Mutating a minibinder against a Kosmotoga hydrogenase maturation protease

The target is a hydrogenase maturation protease from Kosmotoga: MKLRKRQVLFVGLGNPLRSDDTAGLLIIDRILEFPLSENWKAVKCYQTPENYLDALSKGKHDVIVFIDTVQGIEENYRIYEKEEIRDFSFSTHSFGLASIIDFLNRKKRFEIYLVGLRPAVLSLGTTLSLEMKRIIETIVKGFERECRK

The starting binder is: MLDEKDYIKLAEEAVEVVRERLGDDATDEQILDVLDAAVFVAAHYFKTVEEFIEYFREYPEEFLEGL

Structure prediction before any mutation:
Amino acid sequence: MKLRKRQVLFVGLGNPLRSDDTAGLLIIDRILEFPLSENWKAVKCYQTPENYLDALSKGKHDVIVFIDTVQGIEENYRIYEKEEIRDFSFSTHSFGLASIIDFLNRKKRFEIYLVGLRPAVLSLGTTLSLEMKRIIETIVKGFERECRK
Amino acid sequence: MLDEKDYIKLAEEAVEVVRERLGDDATDEQILDVLDAAVFVAAHYFKTVEEFIEYFREYPEEFLEGL
């Protein structure tokens, strides 16, 4: 995934009251603190990306990076391309993502990625697991490096 | 558009409704299920979270049927 000098919209998904499921939203907060790439924008869509279709489809960006938890991956995180996302059968928040991708493909040619994060704890609460805190730092450091290049 | 403050308000309402109907035996997953339904309806059918909360308090059974 090459983001340097690209017009990128980062999209955080998740439930902020379901422990590690807030991770995509927190990564957006960290990206917005970057001192920064004028080429990068970020938005939080929570659990309803279909309510943000104008933000997703309009503007200068040609790359969209969704950030969300994905159960069942063995890695700490995994990067999916849009063709892989469409084959995704069950993710709590990615259930409607195939329809969103279909909508976006009708508007223009977007490069679309999902950064899927492995959750450790999904119970009701606002506290992140130590495992997820480590994943967030890895992802944020990776994006910060891409921003500076 | 729902922000984190809206989520907290909806969570408080979901807890109250679930505990009122299921007592102290209500589970966190039942609360999260009601919260997910409330978020969906608030985001799609109401202009503000406050308008949704008025509706939610009058017709909580619609959100409990999935438990």
């Amino acid at each position: 995934m090459k983001l340097r000098k690209r017009q990128v919209l980062f999209v955080g998904l998740g439930n902020p009251l379901r422990s590690d499921d807030t991770a995509g939203l927190l990564i957006i907060d960290r990206i917005l603190e970057f001192p920064l790439s004028e080429n990068w924008k970020a938005v939080k869509c929570y659990q309803t990306p279909e309510n943000y279709l104008d933000a997703l489809s309009k503007g200068k960006h040609d790359v969209i990076v969704f950030i969300d938890t994905v159960q069942g991956i063995e890695e700490n995180y995994r990067i999916y391309e849009k063709e892989e996302i469409r084959d995704f059968s069950f993710s709590t928040h990615s259930f409607g993502l195939a329809s969103i991708i279909d909508f976006l493909n009708r508007k223009k040619r977007f490069e679309i990625y999902l950064v899927g994060l492995r959750p450790a704890v999904l119970s009701l609460g606002t506290t992140l697991s130590l495992e997820m805190k480590r994943i967030i730092e890895t992802i944020v450091k990776g994006f910060e490096r891409e921003c500076r290049k | 558009m729902l922000d984190e403050k809206d989520y907290i308000k909806l969570a408080e309402e979901a807890v109250e409704v679930v505990r009122e109907r299921l007592g102290d035996d209500a589970t966190d997953e039942q609360i999260l299920d009601v919260l997910d339904a409330a978020v969906f309806v608030a985001a799609h059918y109401f202009k503000t979270v406050e308008e949704f909360i008025e509706y939610f308090r009058e017709y909580p059974e619609e959100f409990l049927e999935g438990l």

Nothing here is measured in a lab: both the structures and the effects of the mutations are computer predictions.

1. Q: What does Glu4Asp/Glu29Leu do, in the binder's helices 1 and 2? A: Predicted affinity is lower. Glu4 only grazes target Tyr46, whereas Glu29 forms a salt bridge with target Arg18. Leucine cannot pair charges, which may explain why the mutant has no reliable modelled placement.

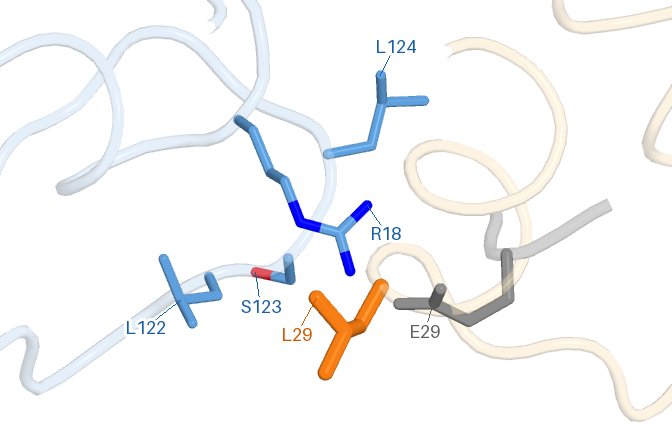
Glu29Leu overlaid on the baseline pose, with the old side chain gray, the new one orange, and target Arg18 and Leu122 to Leu124 blue. Dashes in these pictures mark polar contacts in a single prediction; the discussion ignores those that don't recur across predictions.

2. Q: How does Met1Tyr/Asp28Val/His44Thr fare? A: It lowers predicted affinity and leaves the binding mode uncertain. In the baseline, N-terminal Met1 rests on target Asn51 and Tyr52. In helix 2, Asp28 meets target Leu124, and His44 hydrogen-bonds to target Glu50 and Asn51. Disturbing any of these could be responsible.

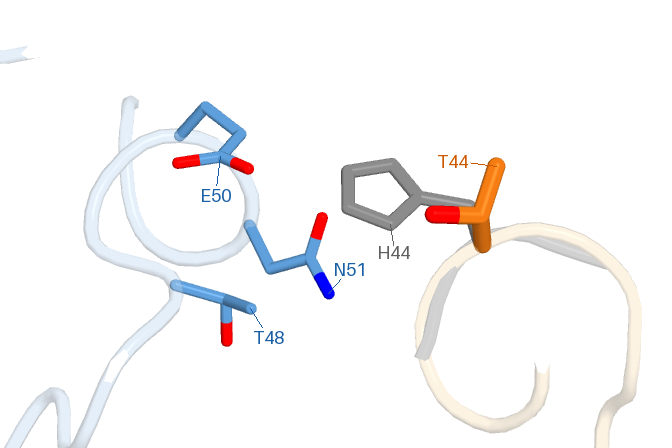
His44Thr overlaid on the baseline pose, beside target Thr48, Glu50 and Asn51.

3. Q: What follows from adding positive charge with Glu4Lys/His44Arg? A: Predicted affinity is much higher, and this becomes the baseline. Lys4 lies against target Pro16 and makes a backbone hydrogen bond with target Tyr46, while binder Asp3 and Tyr7 gain contacts with target Tyr46 and Asn15, respectively. Arg44 loses histidine's hydrogen bonds and has no stable partner here. Better seating of helix 1 is a plausible cause, though neither mutation is tested alone.

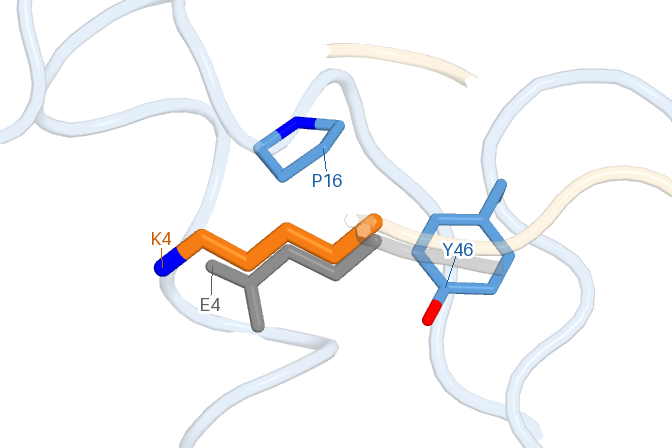
Glu4Lys beside target Pro16 and Tyr46.

4. Q: What about Ala11Leu/Phe46Gly, in helix 1 and a loop? A: This mutant has lower predicted affinity. Where alanine brushes target Leu17, leucine packs against it and target Pro16. The binder shifts, gaining contacts through Leu2, Ile8 and Glu12 but losing packing from Asp3 to target Tyr46 and from Tyr7 to target Asn15 and Gln47. Binder position 46 has no lasting target contact in either form.

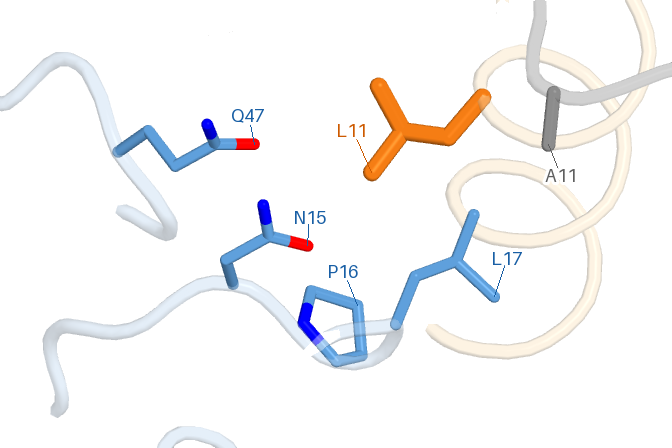
Ala11Leu among target Asn15, Pro16, Leu17 and Gln47.

5. Q: How does Ile8Met/Ala43Val compare? A: Predicted affinity is much lower, with no dependable pose. Ile8 in helix 1 only skims target Leu17, but Ala43 in helix 2 sits against target Thr48 and makes a backbone hydrogen bond with target Asn51. Branched valine may crowd that close approach.

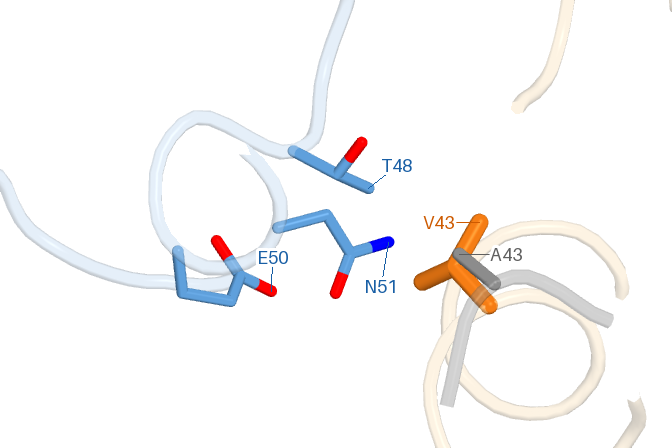
Ala43Val beside target Thr48, Glu50 and Asn51.

6. Q: What does Glu29Lys/Val39Leu/Phe40Trp do along helix 2? A: It sends predicted affinity far lower, and the binder cannot be placed with confidence. Lysine puts a positive charge where glutamate pairs with target Arg18, suggesting repulsion. Val39 lightly touches target Gln47 and Thr48 and Phe40 has no regular partner, but their larger replacements could also interfere.

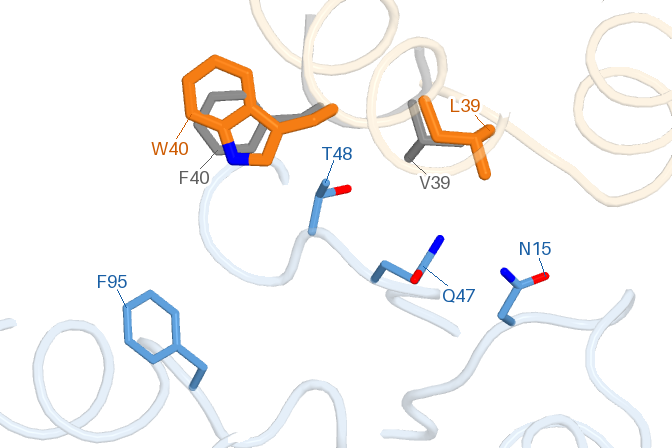
Val39Leu/Phe40Trp with target Asn15, Gln47, Thr48 and Phe95.

7. Q: What happens with Ala11Leu alone? A: Predicted affinity is higher, and the mutation joins the baseline. Leucine turns alanine's glancing contact into packing against target Leu17 and Leu124, and binder Ile8 now settles on that Leu17 too. The larger side chain appears to complete a hydrophobic cluster. Comparison with mutant 4 implicates Phe46Gly in that loss, perhaps because glycine loosens the binder's fold.

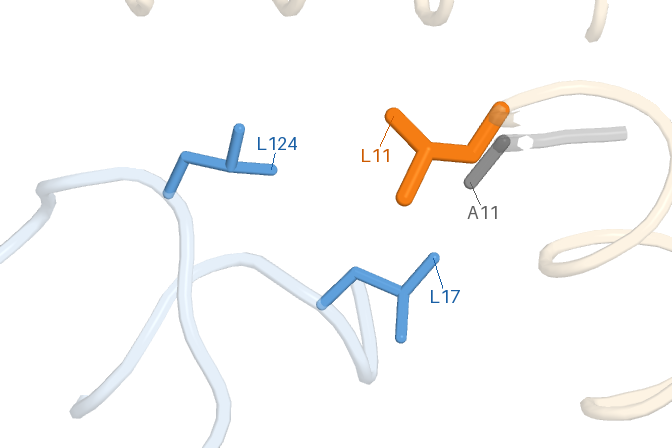
Ala11Leu with target Leu17 and Leu124.

8. Q: What comes of Val15Thr/Glu16Lys/Phe56Met, in helices 1 and 3? A: The result is higher predicted affinity, so all three are carried forward. None of these positions consistently touches the target before or after, so the contacts do not explain the gain.

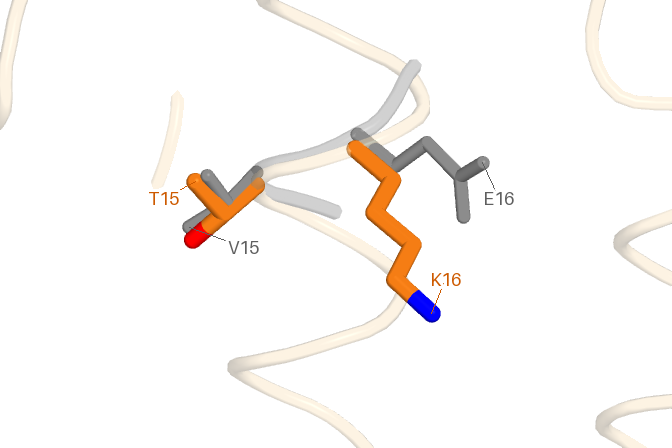
Val15Thr/Glu16Lys, with no target residue near enough to draw.

9. Q: Does Glu29Val/Leu35Glu, which moves a negative charge along helix 2, make a difference? A: Predicted affinity is much lower, and the pose is unresolved. Valine cannot keep the salt bridge to target Arg18. Leu35 only brushes target Asn15, and a glutamate there apparently offers no substitute.

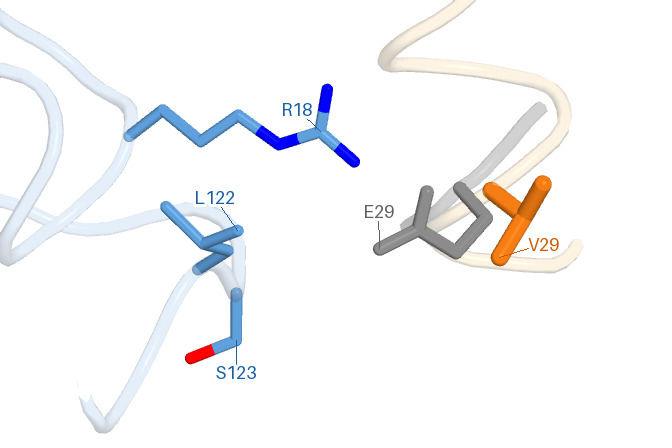
Glu29Val overlaid on the baseline pose, near target Arg18, Leu122 and Ser123.

10. Q: How does Leu2Met/Leu32Tyr/Arg44Ser turn out? A: It gives much lower predicted affinity and no trustworthy pose. Leu2, in the opening loop, scarcely meets target Tyr46 and Tyr52. Leu32 in helix 2 fits against target Arg18 and Leu124, where tyrosine may be too bulky. In the current baseline, Arg44 also forms a salt bridge with target Glu50, which serine cannot reproduce.

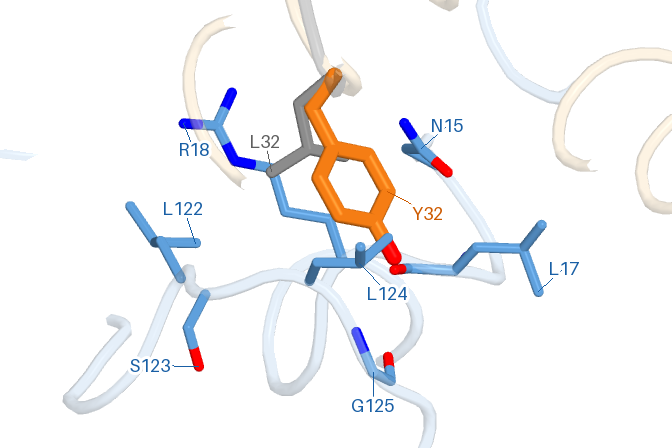
Leu32Tyr overlaid on the baseline pose, among target residues including Leu17, Arg18 and Leu124.

11. Q: What is the effect of neutralizing two acids with Asp28Asn/Glu29Leu? A: Predicted affinity ends up far lower, without a clear binding mode. Asparagine roughly preserves the shape that meets target Leu124, so losing the charge opposite target Arg18 seems the likelier cause, although the pair does not separate them.

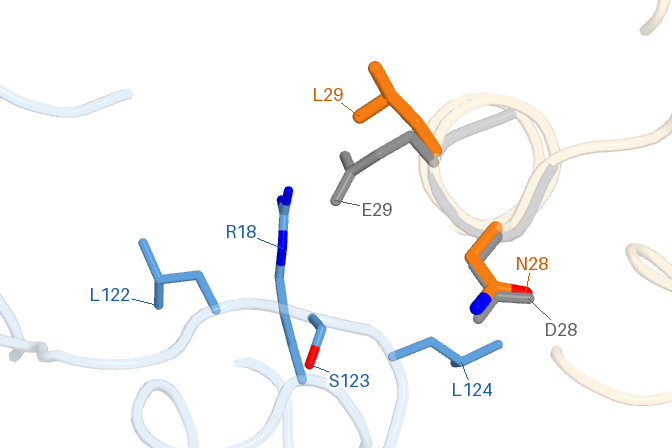
Asp28Asn/Glu29Leu overlaid on the baseline pose, near target Arg18 and Leu122 to Leu124.

12. Q: And Lys4Pro/Asp28Glu? A: Predicted affinity is much lower, and the binder's position is uncertain. Lys4 provides packing on target Pro16 and a backbone hydrogen bond with target Tyr46. Proline restricts the backbone and lacks an amide hydrogen, so it may disrupt this arrangement. Glutamate also lengthens the side chain next to target Leu124.

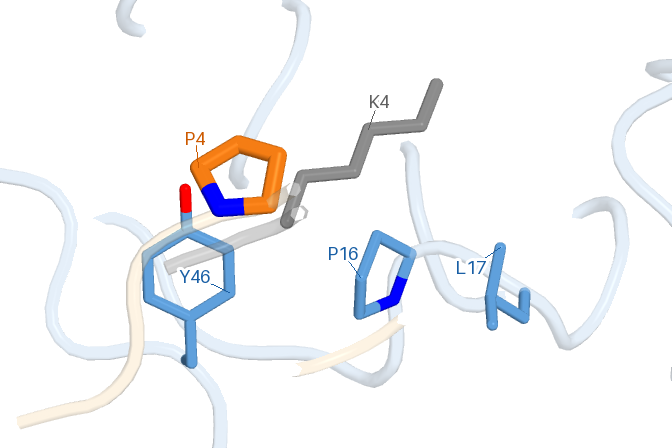
Lys4Pro overlaid on the baseline pose, beside target Pro16, Leu17 and Tyr46.

13. Q: What does Leu2Ile/Leu35Met/Ala43Gly change? A: It makes predicted affinity much lower. Position 2 stays marginal, and Met35 packs against target Leu17 where leucine grazed target Asn15. Gly43, however, loses alanine's contact with target Thr48 and its hydrogen bond with target Asn51, and binder Arg44 stops packing on target Glu50. These losses at the end of helix 2 seem to outweigh the new contact.

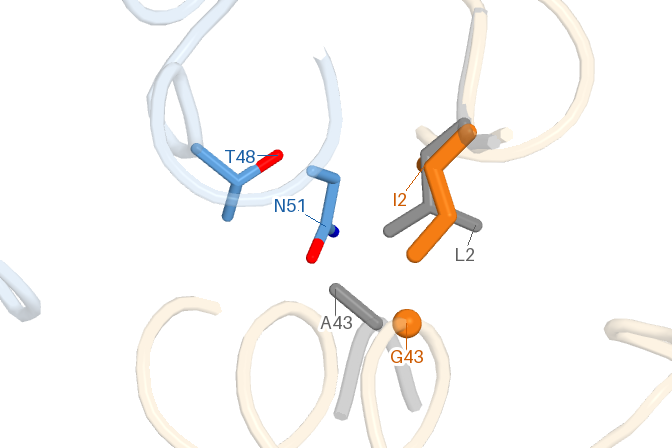
Leu2Ile/Ala43Gly, with target Thr48 and Asn51.

14. Q: How does helix 2 respond to Glu29Leu/Leu32Gln/Asp36Glu? A: Predicted affinity is far lower, and no convincing pose emerges. The mutant removes the charge facing target Arg18, puts a polar group by target Leu124, and lengthens the acid that hydrogen-bonds to target Gln47. Each could contribute.

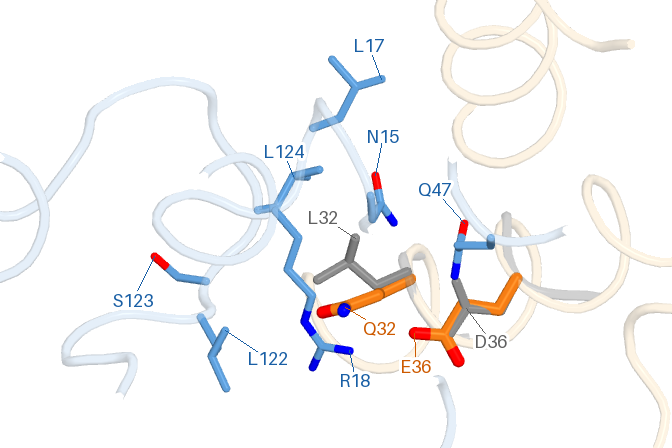
Leu32Gln/Asp36Glu overlaid on the baseline pose, with target residues including Arg18, Gln47 and Leu124.

15. Q: What does Val39Thr/Arg44Trp bring? A: Much lower predicted affinity. Tryptophan still lies against target Glu50 but cannot form arginine's salt bridge, suggesting that packing alone is insufficient there. Thr39 keeps only a faint touch on target Gln47, and binder Ile8 loses its packing on target Leu17, so charge may not be the whole story.

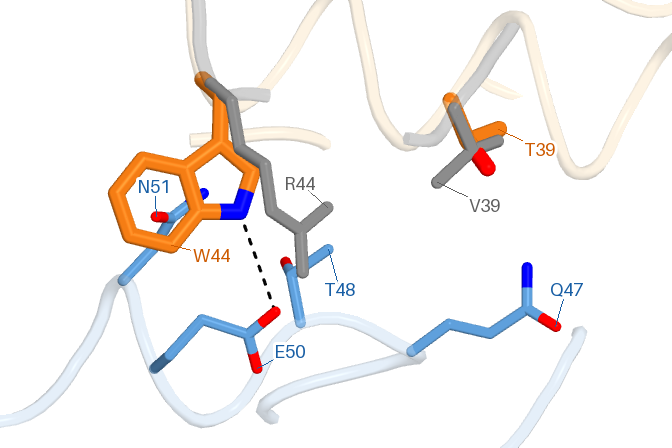
Val39Thr/Arg44Trp beside target Gln47, Thr48, Glu50 and Asn51.

16. Q: Where does Glu29Pro/Leu32Ala/Arg44Val lead? A: To far lower predicted affinity, with no reliable placement. The salt bridges to target Arg18 and Glu50 can no longer form, and alanine offers target Leu124 less surface than leucine does. Proline may also distort helix 2.

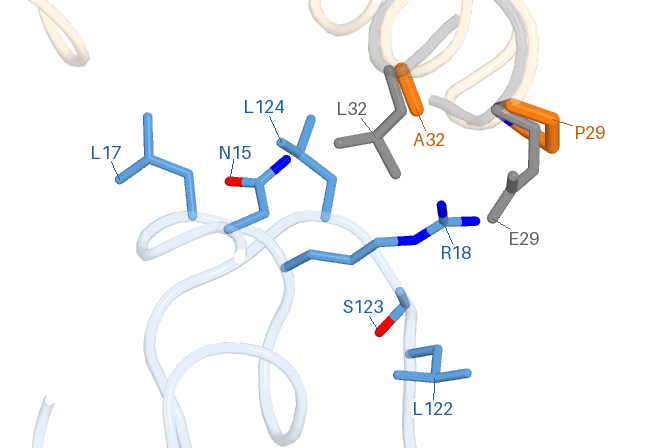
Glu29Pro/Leu32Ala overlaid on the baseline pose, near target residues including Leu17, Arg18 and Leu124.

The best design is mutant 8, which carries Glu4Lys/Ala11Leu/Val15Thr/Glu16Lys/His44Arg/Phe56Met and has much higher predicted affinity than the start: MLDKKDYIKLLEEATKVVRERLGDDATDEQILDVLDAAVFVAARYFKTVEEFIEYMREYPEEFLEGL

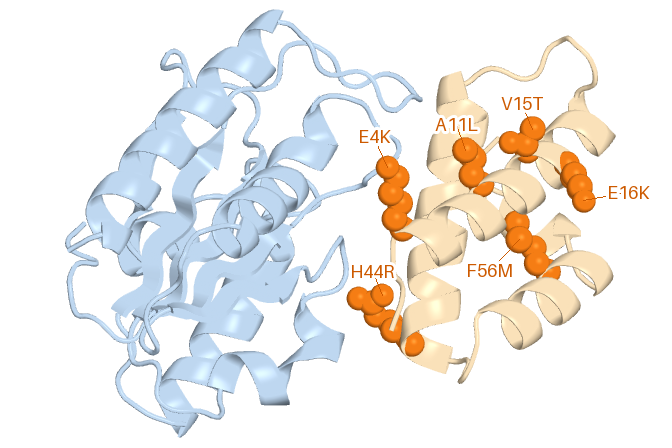
The final complex, with the target pale blue, the binder pale orange, and side chains that differ from the start as orange spheres.

Against this target, the predictions favor a hydrophobic patch supported by well-placed charges. Binder Ile8, Leu11 and Leu32 supply aliphatic side chains around target Leu17 and Leu124. Binder Tyr7, never mutated, lies across target Asn15, Pro16, Leu17 and Tyr46, and joins binder Asp36 in hydrogen-bonding to target Gln47. At binder position 4, lysine provides a long side chain against target Pro16 and a backbone hydrogen bond with target Tyr46.

Along helix 2, the predictions favor aspartate at 28 beside target Leu124, glutamate at 29 opposite target Arg18, a small alanine at 43 against target Thr48 and Asn51, and arginine at 44 near target Glu50. Every mutant lacking Glu29 has lower predicted affinity. The predictions also argue against proline at binder position 4, aromatic, polar or small replacements at 32, valine or glycine at 43, and glycine at 46. Only Ala11Leu is tested alone, so the other preferences are inferences from combined mutations and modelled contacts.